A binder for this site on an archaeal dihydroneopterin aldolase has to grip a surface built largely from loops and a short stretch of helix. Tyrosine rings, alanine and proline offer nonpolar patches, but they lie among charged side chains and backbone groups that are content in water. The chemical problem is to cover the former without leaving the latter short of partners.

The target sequence is: MFRVSLRDFTVYGKHGAYEAEHSYQQPFIVSITVELNNNQFGDNLSKTVNYADLQTVAYDVIANSPPIKLMETMIEHMFEKISQKYAVRRIAIKIEKPEAKLPHNGGVALVEGEWLNKQEN

The starting design, a 70-residue minibinder, is: NRNLTLEERIDREVRELVEEVFEEGLFPTQRRLAASTDPEERARLEALLERIEAELLEAIEEKIEEVRRQ

Backbone model:
């Protein structure tokens, strides 16, 4: 079984649950792992997931879209874009918000999501 | 600083304003609300949160104009 990953890709965007967060850029650190159905590739890019496409999906959702309130919503949009292009078993996404302002000092705010292909699971 | 674009300067100044209002206004008020069980106090704190957020949005617009005039 093969997995294709993009790890720790930083993308800037104007997103957050507070309206004020839609007025300035902040970094989001995106990691995407895709579990493949295919074990036979024949050295052919068309038989696998191109990790450059994973990067483009993360970039488009965060840098090239209108404000989004929840990181869960960002992840759902990425699931949709990836699953519409590729037939895969599983998608796992993590988004970290390292500059999130929290009520108390410390911690790293993040959300993790998992998408399972119903046909394959 | 002198090498920053106008957009980068706006972004920095707005971010700093938002962070200050969150730390000094929004988060302290949210903590008071979370600790309160008095319905009248809770209503006053909820109204205060709404006012802080509305005033912050206005202050952001004013900050953007200020930076553009520089």
């Amino acid at each position: 079984m093969f997995r294709v990953s993009l790890r720790d890709f930083t993308v800037y965007g104007k997103h957050g649950a507070y309206e004020a967060e839609h007025s300035y850029q902040q970094p989001f650190i995106v990691s995407i792992t895709v579990e493949l159905n295919n074990n036979q590739f024949g050295d052919n890019l068309s038989k696998t997931v191109n990790y450059a496409d994973l990067q483009t999906v993360a970039y488009d959702v965060i840098a090239n879209s209108p404000p989004i309130k929840l990181m869960e919503t960002m992840i759902e949009h990425m699931f949709e874009k990836i699953s519409q292009k590729y037939a895969v078993r599983r998608i796992a996404i993590k988004i970290e918000k390292p500059e999130a302002k929290l009520p108390h000092n410390g911690g790293v705010a993040l959300v993790e999501g998992e998408w399972l292909n119903k046909q394959e699971n | 600083n002198r090498n920053l674009t106008l957009e980068e300067r706006i972004d920095r100044e707005v971010r700093e304003l938002v962070e200050e209002v969150f730390e000094e206004g929004l988060f302290p008020t949210q903590r008071r609300l979370a600790a309160s069980t008095d319905p009248e106090e809770r209503a006053r704190l909820e109204a205060l949160l709404e006012r802080i957020e509305a005033e912050l949005l206005e202050a952001i617009e004013e900050k953007i104009e200020e930076v553009r005039r520089q």

All structures and binding effects described here are computed predictions, and none is an experimental measurement.

The binder's first helix runs past the target's Gln25, Tyr24 and Tyr18 and alongside its loop around Lys101. The second helix rests on the target's Glu19, Ala20 and Ser23. Each variant is made from, and compared with, the best design so far, called the reference.

Asparagine in place of Arg15, with tyrosine in place of the binder's Glu19, leaves predicted affinity flat. Both sit on the first helix. Asn15 still lies against the target's Tyr24 and adds a hydrogen bond to its Lys101, which the binder's Val18 now touches too. Tyr19, however, only grazes the lysine that glutamate rested against. The gains and the loss may cancel, and the starting design remains the reference.

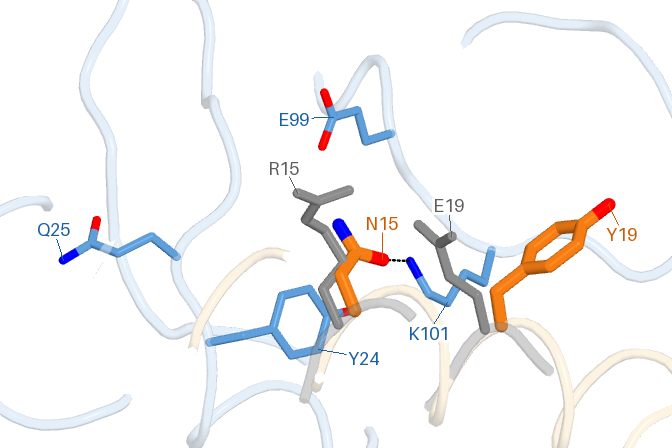
Asparagine in place of Arg15 and tyrosine in place of Glu19, with old side chains gray, new ones orange, and the target's Tyr24, Gln25, Glu99 and Lys101 blue. Only one of the repeated predictions is pictured each time, with dashes for its possible hydrogen bonds; the description keeps to bonds found in a majority of the models.

The variant with tyrosines in place of Phe22 and Glu23, further along that helix, is predicted to bind worse. Tyr22 meets the target's Tyr18 and Lys101 just as phenylalanine does, while position 23 stays at the fringe, now brushing the target's Leu102 as well as Lys101. These contacts do not explain the decline.

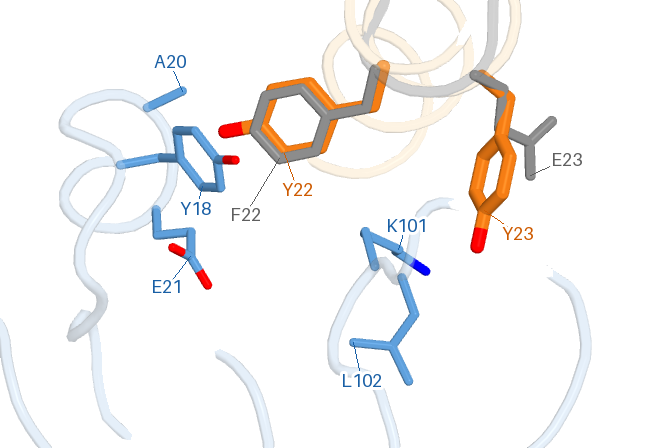
Tyrosines in place of Phe22 and Glu23, near the target's Tyr18, Lys101 and Leu102.

In a word, the prediction for phenylalanine in place of Glu23 and valine in place of Ile60 is worse. Phe23 settles against the target's Lys101, but on the second helix the shorter valine loses the target's Ala20 and hardly reaches Ser23. The binder's Arg31 also loses its hydrogen bond to the target backbone at Pro103. The losses plausibly outweigh the new contact.

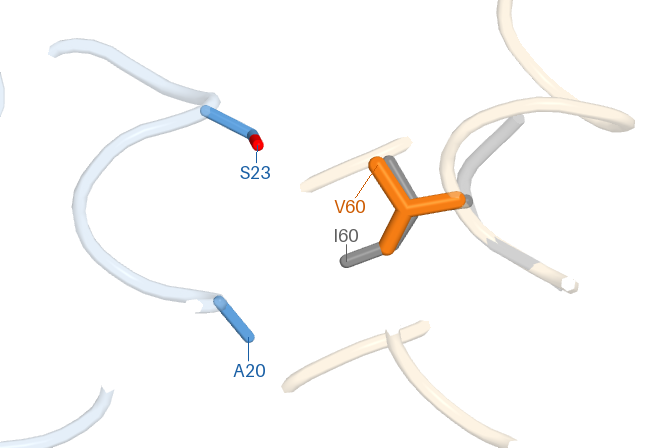
Valine in place of Ile60, beside the target's Ala20 and Ser23.

With valine in place of Gln30, the binder is expected to hold the target far less tightly. This first-helix glutamine forms a hydrogen bond with the target's Tyr18, and the variant has no reliable bound arrangement. Valine is shorter, lacks a polar group and is less comfortable in a helix, any of which could contribute.

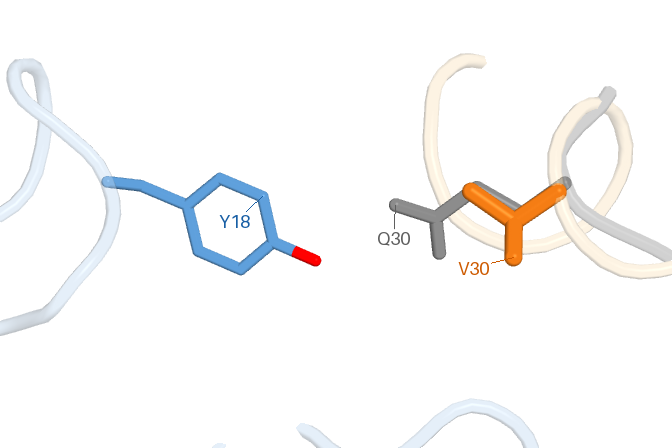
Valine in place of Gln30, laid onto the earlier design's pose beside the target's Tyr18.

As for threonine in place of Val14 and tyrosine in place of Phe22, the binder ends up far worse in predicted binding. In the reference, Val14 nestles against the target's Ser23 and Tyr24, and Phe22 against its Tyr18 and Lys101. The variant cannot be placed with confidence. Each replacement brings a hydroxyl to a nonpolar side chain's spot, where shedding water may be costly, but their effects cannot be separated.

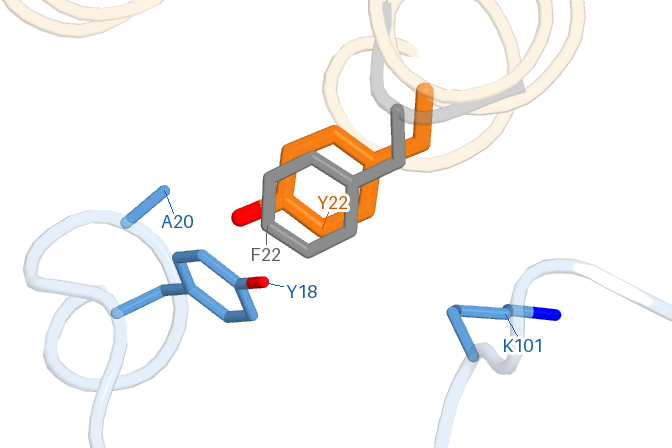
Tyrosine in place of Phe22, among the target's Tyr18, Ala20 and Lys101.

Consider phenylalanine in place of Gln30. Computed affinity falls far below that of the reference, and no dependable complex emerges. The ring cannot reproduce glutamine's hydrogen bond to the target's Tyr18. Since both a small and a large hydrocarbon fare badly, polarity or a slender shape seems to matter here.

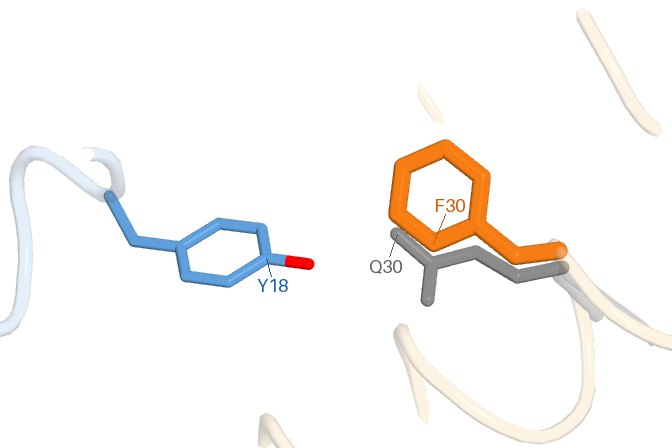
Phenylalanine in place of Gln30, superimposed on the earlier design's pose with the target's Tyr18.

Proline in place of Ile60 sends predicted affinity sharply down. Isoleucine covers the target's Ala20 and Ser23, whereas the variant's position on the target is uncertain. Proline lacks the backbone hydrogen used in helical bonding and may distort the second helix. Like valine before it, it also has less reach than isoleucine.

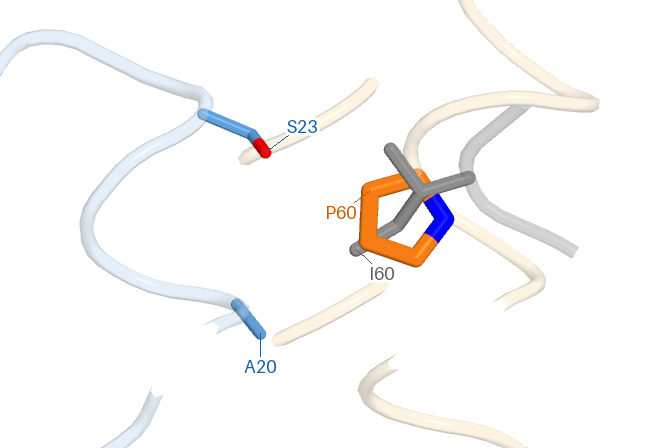
Proline in place of Ile60, with the target's Ala20 and Ser23.

The variant with aspartate in place of the binder's Glu19 and histidine in place of Phe27 is predicted to bind better. Where glutamate simply leans on the target's Lys101, the shorter aspartate forms a salt bridge. Histidine preserves the ring's contacts with the target's Lys101, Leu102 and Pro103 and adds a hydrogen bond to the Leu102 backbone. Loops often leave backbone groups available, which may be why a polar ring fits. Either replacement could drive the gain, which comes even though the binder's Val18 loses touch with the target's Ala20. Both enter the reference.

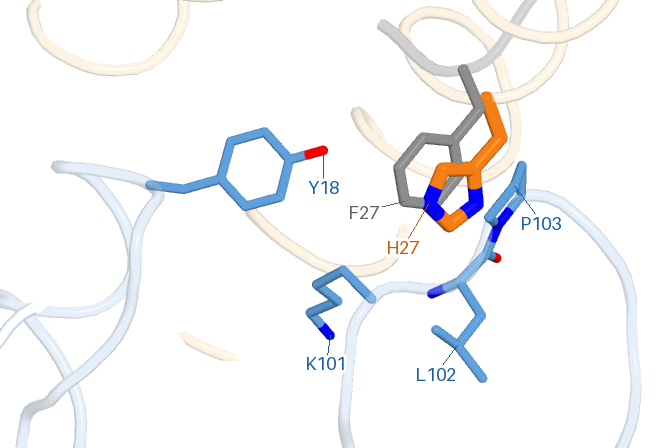
Histidine in place of Phe27, near the target's Tyr18, Lys101, Leu102 and Pro103.

For tyrosine in place of Leu26, the computed verdict is better. Both side chains reach from the first helix to the target's Tyr18, and no new hydrogen bond appears. An aromatic ring may simply offer that tyrosine a broader surface than leucine does. Tyr26 is carried forward.

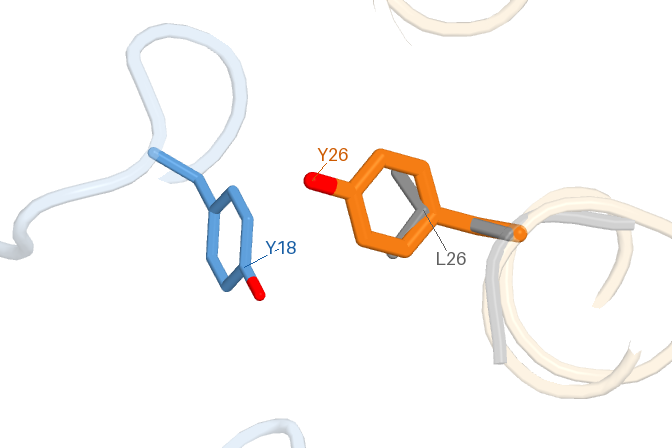
Tyrosine in place of Leu26, next to the target's Tyr18.

With threonine in place of His27 and tryptophan in place of Glu53, binding is expected to be much weaker. Both original residues form hydrogen bonds with the target backbone, His27 at Leu102 and Glu53, from the second helix, at Glu19. The variant yields no trustworthy placement. Threonine may be too short to cover the loop, and tryptophan is a bulky, poor mimic of a carboxylate, so either could be responsible.

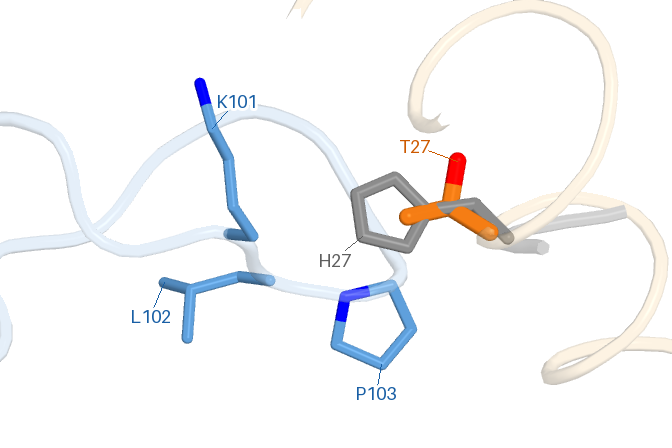
Threonine in place of His27, beside the target's Lys101, Leu102 and Pro103.

As for serine in place of Asn1, modelled binding ends up about where it was. Neither residue keeps in touch with the target from this loop at the binder's tip, and the reference retains asparagine.

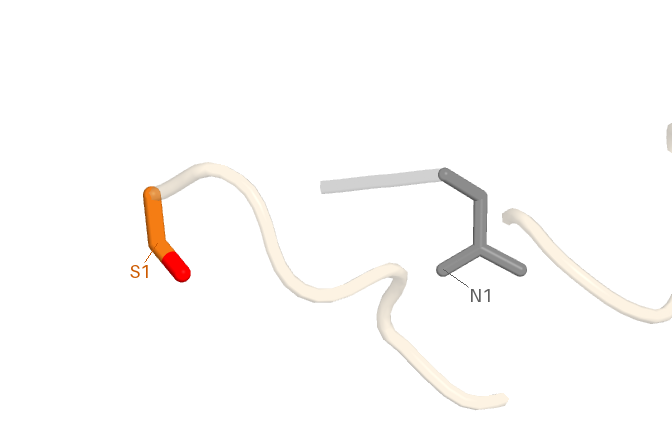
Serine in place of Asn1, with the old binder laid onto the new pose and no target residue close enough to draw.

Consider histidine in place of Val14 together with phenylalanine in place of Val18. Predicted affinity is greatly lowered. Both valines sit against the target's Tyr24, with Val14 also meeting Ser23. Rings may overcrowd a space suited to compact side chains, although without a credible bound structure that remains an inference.

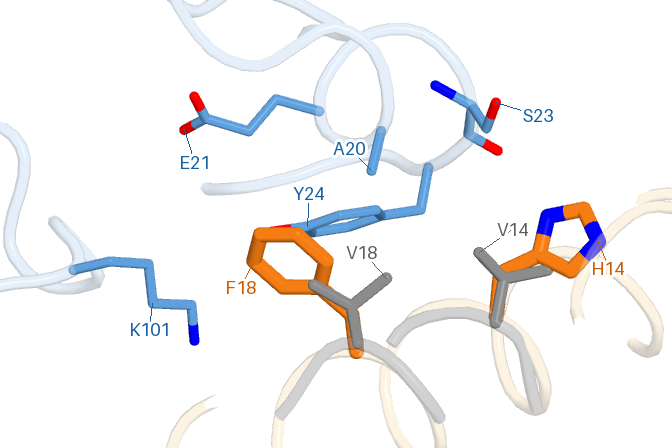
Histidine in place of Val14 and phenylalanine in place of Val18, near the target's Ala20, Ser23 and Tyr24.

Asparagine in place of Gln30, with glycine in place of Leu57, brings a large drop in computed affinity. In the current reference, Gln30 bonds to the target's Tyr18 and rests on Pro103, while Leu57 covers the target's Glu19 and Ala20. Neither new residue holds a lasting contact. Asparagine keeps the amide but may lack the reach, and glycine removes the side chain and may loosen the second helix.

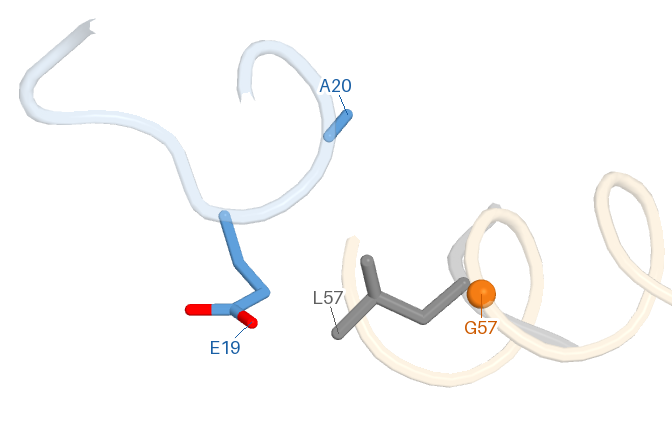
Glycine in place of Leu57, opposite the target's Glu19 and Ala20.

The variant with lysine in place of Glu55 is predicted to bind about as well as the reference. This second-helix position has no persistent target contact with either charge, which probably explains the indifference. The replacement is not kept.

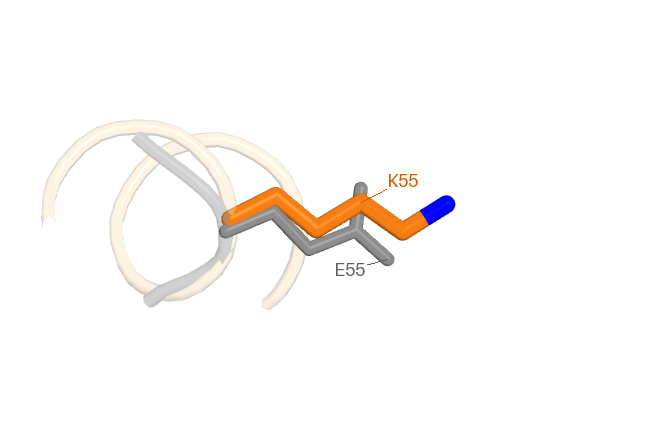
Lysine in place of Glu55, with no target residue near enough to show.

Serine in place of Glu13 and lysine in place of Arg15 can be summed up as a predicted improvement. Position 13 engages the target neither before nor after. Lys15 keeps arginine's contact with the target's Tyr24 and the salt bridge to Glu99 present in the reference, but gives up a hydrogen bond to the target's Gln25 backbone. The contacts offer no clear reason for the gain. Both replacements join the reference.

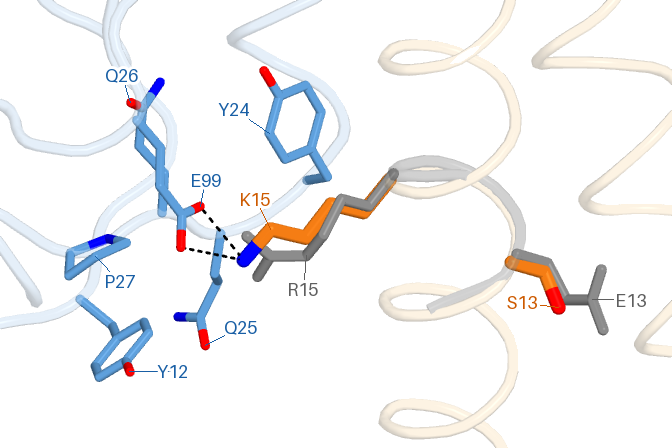
Lysine in place of Arg15 and serine in place of Glu13, with target residues including Tyr24, Gln25 and Glu99.

With serines in place of Asp11 and Thr37, the binder is expected to bind far less tightly. Asp11, on the first helix, lies against the target's Tyr24 and Gln25 and forms a hydrogen bond with the Gln25 backbone. Thr37 sits in a binder loop with no stable target contact. No convincing complex is found, so the loss cannot be traced to either position.

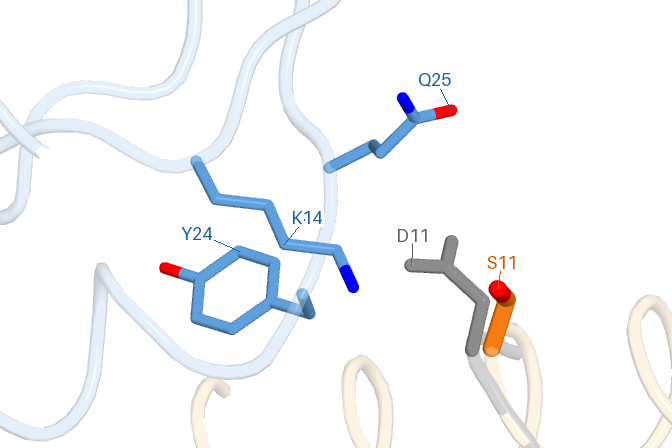
Serine in place of Asp11, laid onto the earlier design's pose near the target's Lys14, Tyr24 and Gln25.

As for serine in place of Asp11 paired with glutamate in place of Leu48, predicted binding ends up about the same as the reference's. Ser11 gives up the packing against the target's Tyr24 and Gln25 but keeps the backbone hydrogen bond, and position 48 on the second helix stays out of the interface. Serine can therefore be tolerated at 11, which suggests that the previous loss involves Ser37 or that particular combination. Neither replacement is kept.

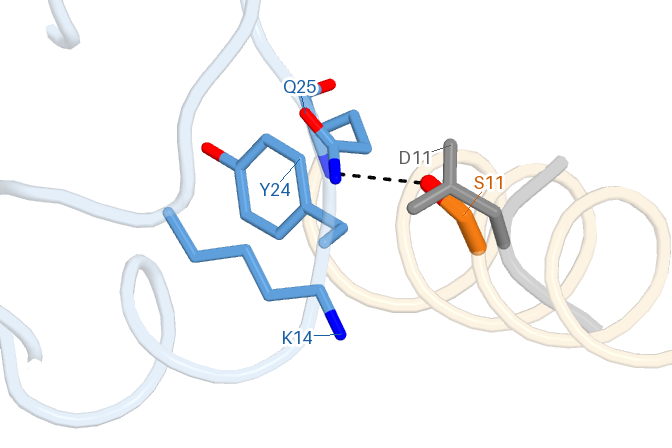
Serine in place of Asp11, with the target's Lys14, Tyr24 and Gln25.

The best design overall carries Ser13, Lys15, Asp19, Tyr26 and His27. It is predicted to bind far better than the start, and its interface is modelled with confidence.

Its sequence is: NRNLTLEERIDRSVKELVDEVFEEGYHPTQRRLAASTDPEERARLEALLERIEAELLEAIEEKIEEVRRQ

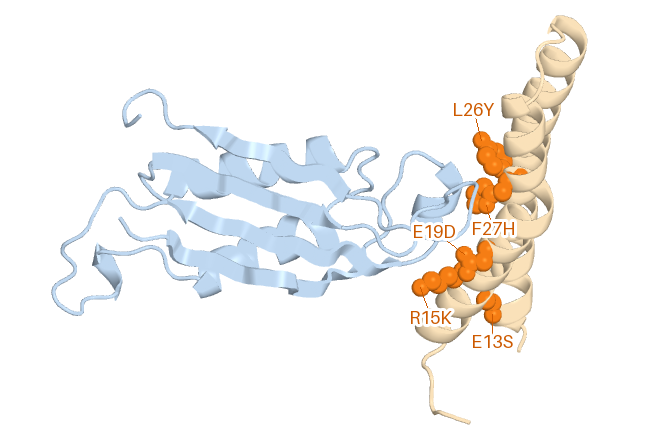
The whole final complex, with the target pale blue, the binder pale orange and side chains that differ from the start as orange spheres.

The predictions favor a first helix that combines close packing with well-placed polar groups. The binder's position 11 offers a hydrogen bond to the target's Gln25 backbone, compact valines at 14 and 18 meet the target's Tyr24, and phenylalanine at 22 and tyrosine at 26 meet its Tyr18. Lysine at 15 and aspartate at 19 complement the target's Glu99 and Lys101, and histidine at 27 supplies both a ring and a bond to the loop backbone, though none of these three is tested alone. Glutamine is favored at 30, even though in the final model it rests on the target's Pro103 without the earlier bond to Tyr18. Beside it, the binder's Arg31 bonds to the Pro103 backbone and touches the target's His104.

On the second helix, the favored design keeps full-length aliphatic side chains, Leu56, Leu57 and Ile60, around the target's Ala20. The predictions argue most directly against valine or phenylalanine at binder position 30 and proline at 60. Paired replacements also caution against hydroxyls at 14 and 22, rings at 14, 18, 23 and 53, and shorter side chains at 27, 30, 57 and 60.